Engineer: The target is a DUF559 domain-containing protein from Rathayibacter, possibly a single domain of it: MRVALVLAGVSGIEANVEIFHAGAFLGRVDLCIPSVRVIVEYHGDYHRVERDRWRRDRARIGRLRAAGYVVIELTGDDLADLPSVVAQVHAAIRR

The starting nanobody, numbered sequentially like the target, is: QVQLVESGGGLVQAGGSLRLSCAASGYTDSIYAIGWFRQAPGKEREGVAAMRLSDDSTLYADSVKGRFTISRDKGKNTVYLQMDSLKPEDTATYYCAASLVPTSDLIFSHWGQGTQVTVSS

Predicted starting complex, target first:
């Protein structure tokens, strides 16, 4: 995923980052483009999702969006269509 | 390329103190913030303290306020975490992290290998 975005000309990608906003820890994200406040999150495990983990993920995503980030959430099906992922990221950057 | 090396971890009794060091090397002019994170077995990694290097402003997790102090050596690439009044709940692997982007949010993307802190009761 990250490589596809780089090859498509997306610069400034940080991977596996922790974000601190307005004195508060927002959590870890898979990919972030800090200059344009875009986040890409991959949710790869469909077989078992603990209810408490799911709730924490929703709360984390909610905090990120409230802080002004565009959060693009991807699953395994989305990784089968990398051009569509690239298009979503470009659209988010251009907003 | 930035490299971060933590040191100063160890075994200490509750109520004791430790001082962690984070030494940065490589492209250190690109570092805008240094932070300390920790992860206990079976738990998610959590933020502990951070310092913005432009003005030395600091941020602390509520659980460590008044007990932990982040500081740095003036003009050097070393950041410290002074940990006082340690509790068994502070037991974790402590990580130093760096932000290489000059954004208002701190974006920690570069990580050290970690140092173990164990607080016995």
């Amino acid at each position: 995923m990250r490589v596809a975005l780089v090859l498509a000309g997306v610069s400034g990608i940080e991977a596996n980052v922790e974000i601190f906003h307005a004195g508060a820890f927002l959590g870890r994200v898979d990919l972030c483009i800090p200059s344009v406040r875009v986040i890409v999150e991959y949710h790869g495990d469909y077989h078992r999702v603990e209810r408490d983990r799911w709730r924490r993920d929703r709360a984390r995503i909610g905090r990120l969006r409230a802080a002004g980030y565009v959060v693009i959430e991807l699953t395994g099906d989305d990784l089968a269509d990398l051009p569509s992922v690239v298009a979503q990221v470009h659209a988010a950057i251009r907003r | 390329q930035v490299q971060l090396v933590e040191s100063g971890g160890g075994l200490v009794q509750a109520g004791g103190s430790l001082r962690l060091s984070c030494a940065a090397s490589g492209y250190t002019d690109s570092i805008y913030a240094i932070g300390w994170f920790r992860q206990a077995p079976g738990k998610e990694r959590e933020g502990v303290a951070a310092m913005r290097l432009s003005d030395d402003s600091t941020l602390y997790a509520d659980s460590v306020k008044g007990r932990f102090t982040i500081s740095r050596d003036k003009g050097k690439n070393t950041v410290y975490l002074q940990m006082d009044s340690l509790k068994p709940e502070d037991t974790a692997t402590y990580y130093c992290a760096a932000s290489l982007v000059p954004t208002s949010d701190l974006i920690f993307s570069h990580w050290g290998q970690g140092t173990q802190v164990t607080v016995s009761s």

Analyst: All structures and outcomes here come from computation, and none is an experimental measurement.

Engineer: The first trial is S109F, in the nanobody's CDR3. What happens?

Analyst: Predicted binding is stronger. Ser109 hydrogen-bonds to the target's Glu14 and touches Val17, whereas Phe109 simply rests against Glu14. Elsewhere, the binder's Arg45 gains a hydrogen bond to the target's Asn16, although some like charges draw closer and the binder's Ile107 loses Val17 and Ile19. The ring's broader surface may outweigh these costs. This becomes the best design so far.

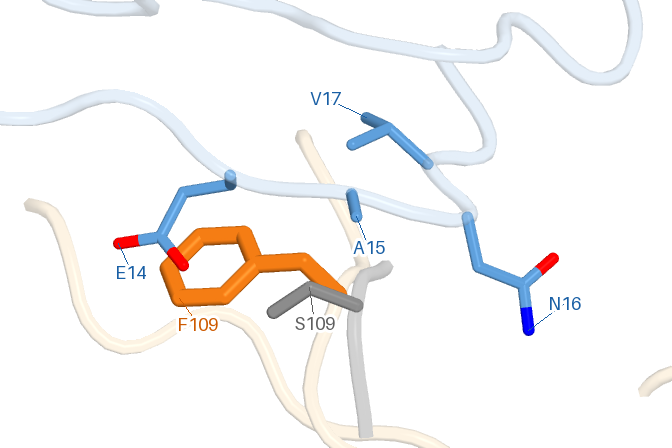
S109F is shown near the target's Glu14 and Val17, with the old side chain gray, the new one orange and target residues blue. Throughout, dashed lines are the polar contacts of just the one model drawn; the text counts only contacts that most of the models share.

Engineer: What about T58E+L59P, in CDR2?

Analyst: The pair is expected to enhance affinity, and both are carried forward. Position 58 has no lasting target contact as threonine or glutamate. Leu59 lies against the target's Phe20 and Phe25, while Pro59 keeps only Phe20, and the binder's Phe108 gains contact with the target's Glu18. Proline may stiffen the backbone usefully, but neither substitution is tested alone.

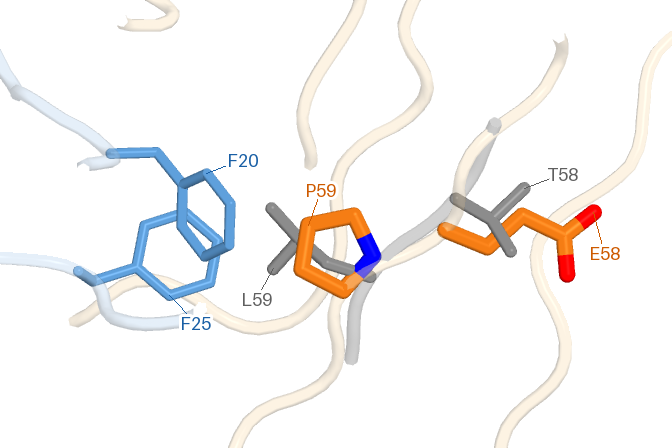
T58E+L59P is shown with the target's Phe20 and Phe25.

Engineer: How does S104G in CDR3 compare with that design?

Analyst: It is less likely to bind, by the model. Ser104 only grazes the target's Arg37, and glycine makes no persistent contact. So little is lost directly that the cost may lie in glycine's flexibility, which could loosen the loop. Ser104 stays.

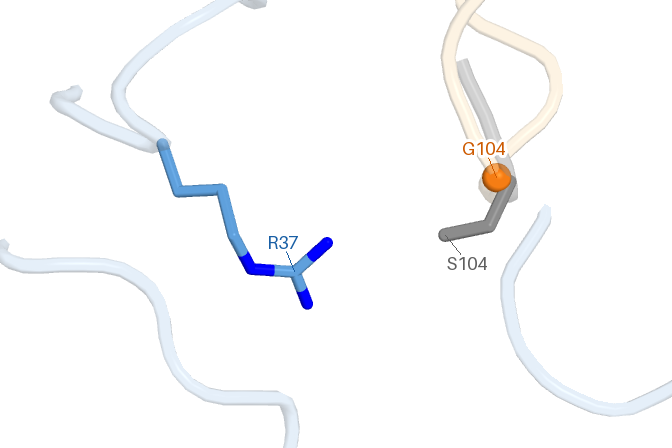
S104G is shown beside the target's Arg37.

Engineer: And V101F+F108W+F109L, all in CDR3?

Analyst: Predicted binding is much weaker. In the best design so far, Val101 touches the target's Pro34 and Phe109 touches Glu14, while Phe108 lies against Glu18 and pairs with it through a backbone hydrogen bond. The variant cannot be placed reliably, so its contacts are unknown. The larger side chains at 101 and 108 may crowd the interface, but no single substitution can be blamed.

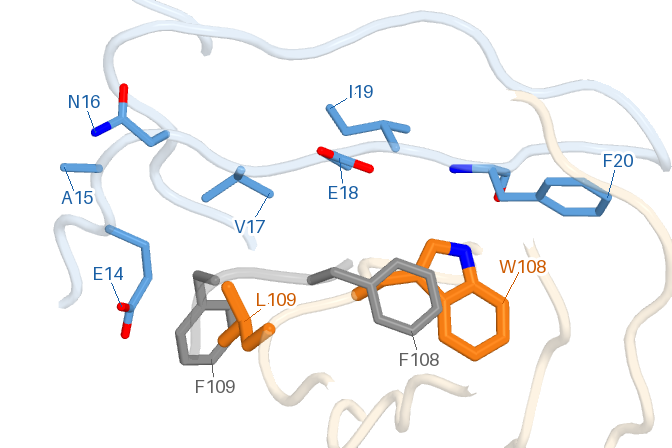
The F108W and F109L substitutions are shown with the target's Glu14 through Phe20.

Engineer: What does T103I+D105E+F109L do?

Analyst: It is expected to reduce affinity sharply. Besides replacing Phe109, it alters Thr103, which touches the target's Pro34, and Asp105, which hydrogen-bonds to the target's His21 and Tyr69 and forms a salt bridge with Arg37. No dependable arrangement emerges. Glutamate keeps the charge but is longer, so it may overshoot those partners, though the other substitutions could also contribute.

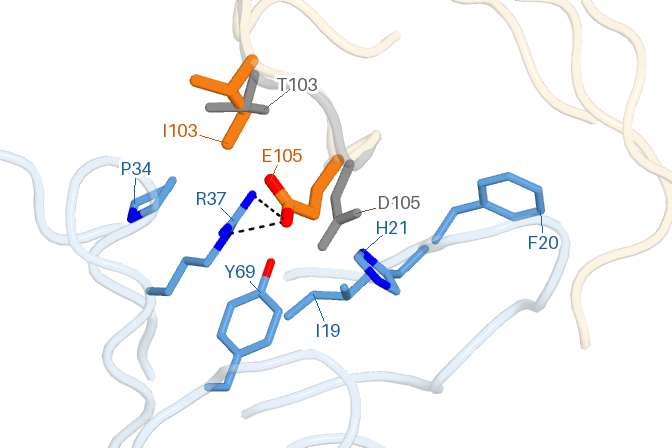
The T103I and D105E substitutions are shown with the target's His21, Pro34, Arg37 and Tyr69.

Engineer: Suppose the only substitution is F108G.

Analyst: The nanobody is far less likely to bind, and the model finds no convincing position for it. Glycine could still make the backbone hydrogen bond to the target's Glu18, but it has no side chain to lay against that residue. The ring probably supplies packing and helps hold the loop in shape.

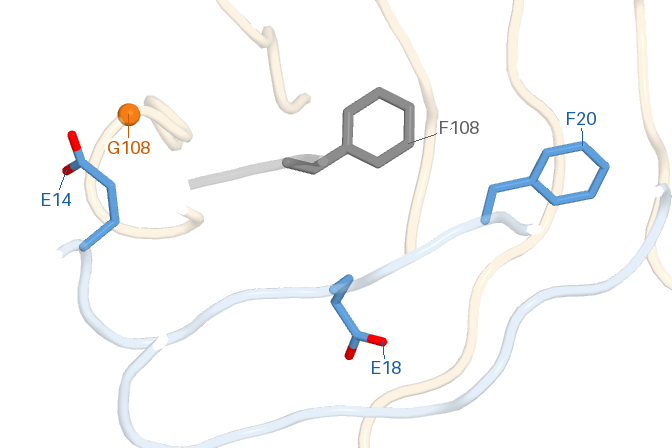
F108G is laid onto the earlier design's pose, near the target's Glu14, Glu18 and Phe20.

Engineer: How does P59F+F108L fare?

Analyst: Predicted binding is far weaker, with no trustworthy complex to inspect. Pro59, which meets the target's Phe20, gives way to a bulky aromatic group. Leucine keeps position 108 hydrophobic but lacks the flat face that Phe108 offers beside the target's Glu18. Either change could be responsible.

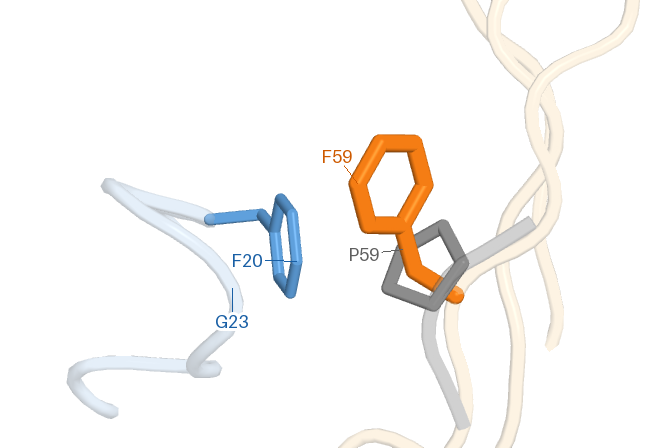
The P59F substitution is laid onto the earlier design's pose, near the target's Phe20 and Gly23.

Engineer: What about D29S+F109S, which alters CDR1 and restores the original serine in CDR3?

Analyst: Predicted binding is about the same, so the best design so far stands. Position 29 has no regular target contact either way. Ser109 recovers its hydrogen bond to the target's Glu14, and the binder's Ile107 picks up Glu14 and Val17, while its Arg45 and Trp111 lose hydrogen bonds to the target's Asn16. These shifts may balance out. They also temper the first trial's lesson, since this design does comparably without a ring at 109.

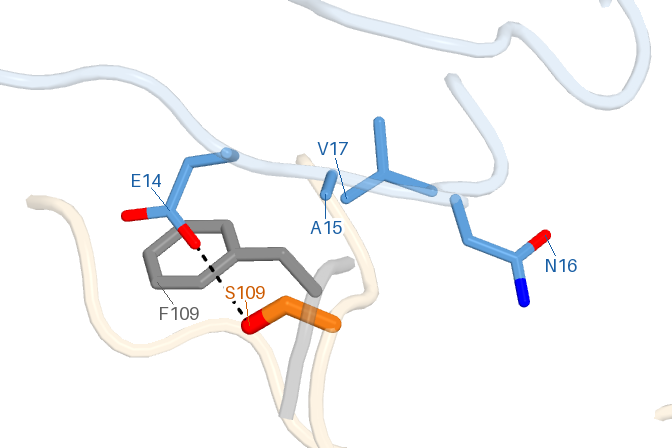
The F109S substitution is shown with the target's Glu14, Ala15, Asn16 and Val17.

Engineer: And F108Y, which adds just a hydroxyl?

Analyst: That is expected to reduce affinity greatly. Tyrosine retains the ring that lies against the target's Glu18, yet the model cannot settle on a complex. I infer that the site has no room for the hydroxyl, or would bury it without a hydrogen-bonding partner.

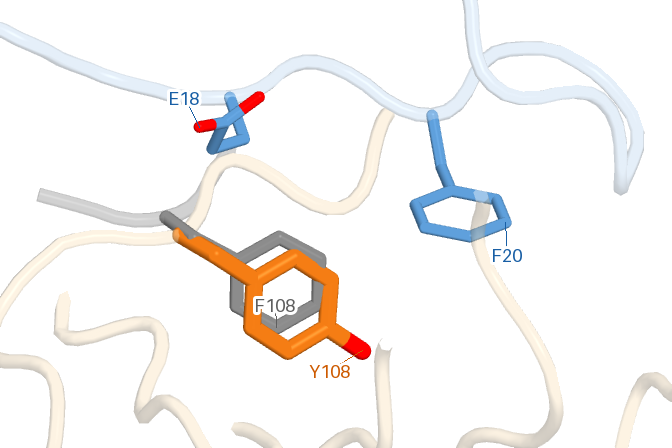
F108Y is shown with the target's Glu18 and Phe20.

Engineer: What happens with F108A?

Analyst: It is much less likely to bind, by the model, and its placement is uncertain. Alanine is less flexible than glycine and can offer the same backbone hydrogen bond to the target's Glu18. That suggests the trouble with both is chiefly the missing ring.

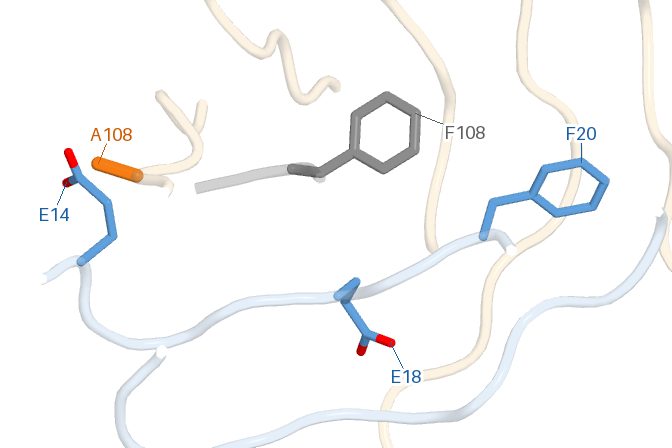
F108A is laid onto the earlier design's pose, with the target's Glu14, Glu18 and Phe20.

Engineer: How about P59L+F109M?

Analyst: Predicted binding is weaker. Leu59 still touches the target's Phe20, and Met109 still touches Glu14. The binder's Ile107 regains Val17, but Arg45 loses its hydrogen bond to Asn16 and Phe108 loses its packing against Glu18. Swapping two rings for flexible chains may seat the nanobody less well, so Pro59 and Phe109 are kept.

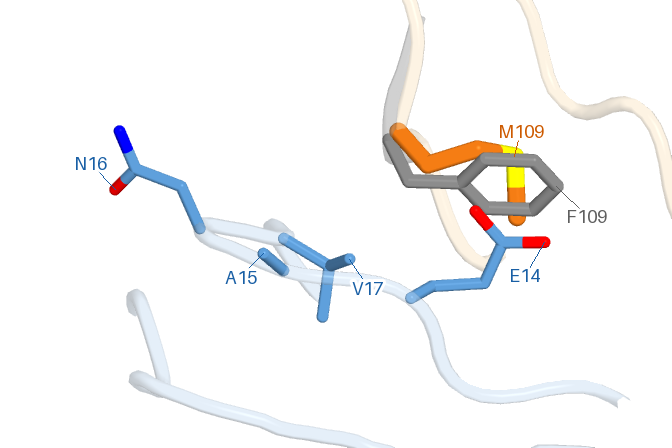
The F109M substitution is shown with the target's Glu14 through Val17.

Engineer: What is the result of D105Y+I107E+F109Y?

Analyst: A large drop in affinity is expected, and no credible complex is predicted. Tyr105 lacks the charge that pairs Asp105 with the target's Arg37. Glu107 puts a charge where isoleucine meets the nonpolar Pro34, and Tyr109 adds a hydroxyl to the ring beside Glu14. The first two look chemically costly, but their effects cannot be separated.

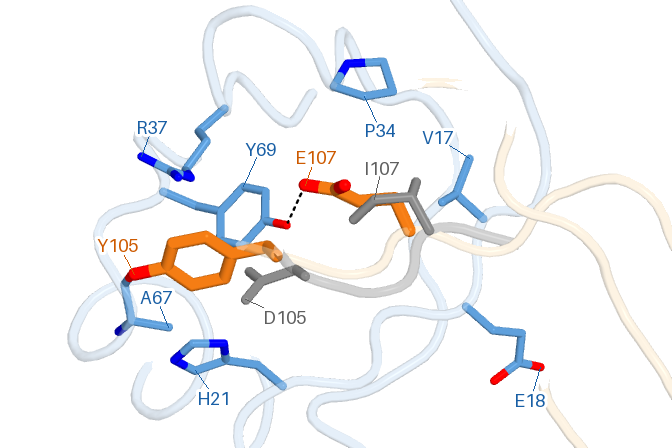
The D105Y and I107E substitutions are shown with target residues including His21, Pro34, Arg37 and Tyr69.

Engineer: And T103I+L106F+I107V?

Analyst: By the model, this variant is far less likely to bind. Ile103 and Val107 both still touch the target's Pro34, and Phe106 keeps leucine's packing and backbone hydrogen bond with Phe20. The binder's Ser104 even gains a hydrogen bond to Arg37, while Phe108 loses its packing against Glu18. These modest shifts do not explain so large a loss.

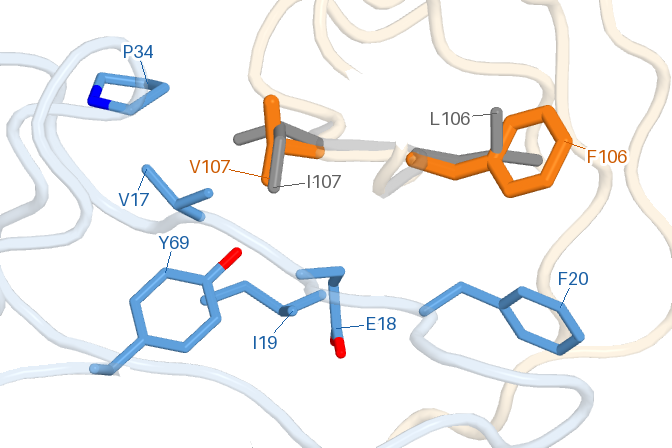
The L106F and I107V substitutions are shown with target residues including Ile19, Phe20 and Pro34.

Engineer: What does P59G+L106I+F109W give?

Analyst: Weaker predicted binding. Gly59 only brushes the target's Phe20, although the binder's Ala50 now touches it and Ile106 preserves leucine's contacts there. Trp109 rests against the target's Glu14 and adds a hydrogen bond, but the binder's Val101 loses Pro34. Thinner packing at 59 or extra bulk at 109 could account for the result.

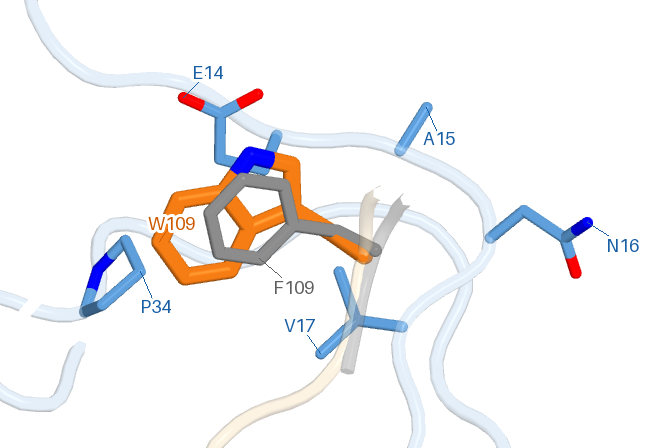
The F109W substitution is shown with the target's Glu14 through Val17 and Pro34.

Engineer: What about S104A?

Analyst: Predicted binding is essentially unchanged, and serine is retained. Like glycine, alanine gives up the faint contact with the target's Arg37, but here there is no evident cost. The hydroxyl therefore seems dispensable, which supports the idea that glycine's flexibility is the problem.

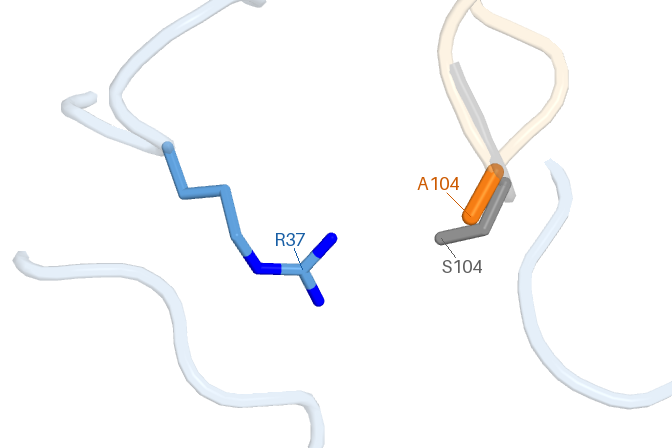
S104A is shown next to the target's Arg37.

Engineer: How does D29S+S57K+L106M do?

Analyst: It is expected to enhance affinity, and it becomes the best design so far. Positions 29 and 57, in CDR1 and CDR2, have no sustained target contact before or after. Met106 keeps both the backbone hydrogen bond and the packing with the target's Phe20. Its unbranched chain may fit that ring better, or the more positive overall charge may help, but the contacts do not settle it.

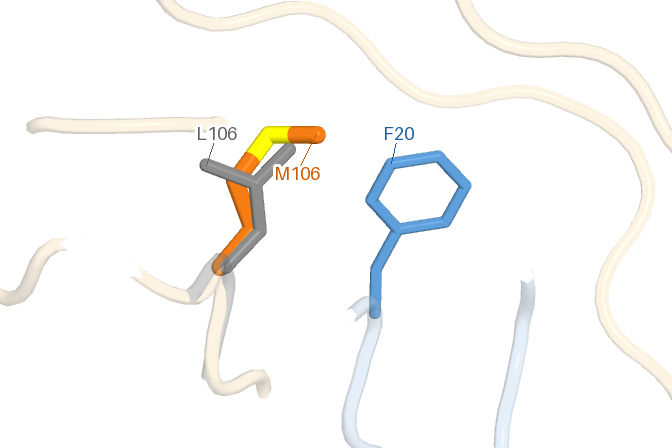
The L106M substitution is shown with the target's Phe20.

Engineer: And F109W alone, on that design?

Analyst: Predicted binding is much weaker, so Phe109 stays. Trp109 touches and hydrogen-bonds to the target's Glu14 and also reaches Pro34, while the binder's Thr103 loses Pro34. The earlier tryptophan variant also loses a contact between CDR3 and Pro34, so the larger ring may disturb how the loop sits there.

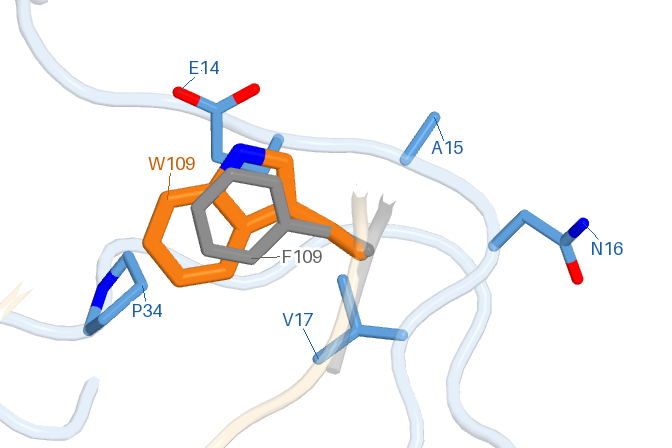
F109W is shown with the target's Glu14, Val17 and Pro34.

Engineer: Which design is best overall?

Analyst: The one carrying D29S+S57K+T58E+L59P+L106M+S109F. Its predicted binding is much stronger than the starting nanobody's, and its interface is modelled with confidence. Its sequence is: QVQLVESGGGLVQAGGSLRLSCAASGYTSSIYAIGWFRQAPGKEREGVAAMRLSDDKEPYADSVKGRFTISRDKGKNTVYLQMDSLKPEDTATYYCAASLVPTSDMIFFHWGQGTQVTVSS

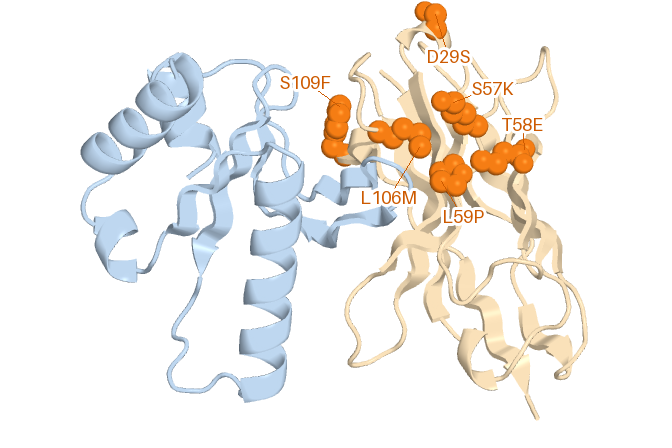
The whole final complex is shown with the target pale blue, the binder pale orange and the side chains that differ from the start as orange spheres.

Engineer: So what does this target want from a binder?

Analyst: The predictions favor a CDR3 that pairs backbone to backbone with the target's strand, through binder positions 108 and 106 at Glu18 and Phe20. Position 108 appears to need phenylalanine, since glycine, alanine and tyrosine each sharply weaken predicted binding. At 106, methionine or leucine suits the target's Phe20, which the binder's Pro59 also meets.

The favored designs keep a short acidic side chain, Asp105, facing the target's His21, Arg37 and Tyr69, and keep Val101, Thr103 and Ile107 around its Pro34, though these positions are only changed in combinations. The framework, never varied here, adds Phe37, Arg45 and Trp111 around the target's Glu18, and Glu44 paired with its Arg56.

Beside the target's Glu14, the predictions favor phenylalanine at 109, with serine a plausible alternative. Position 104 accepts serine or alanine. They argue against glycine at 104, tryptophan at 109 and any tested replacement of Phe108.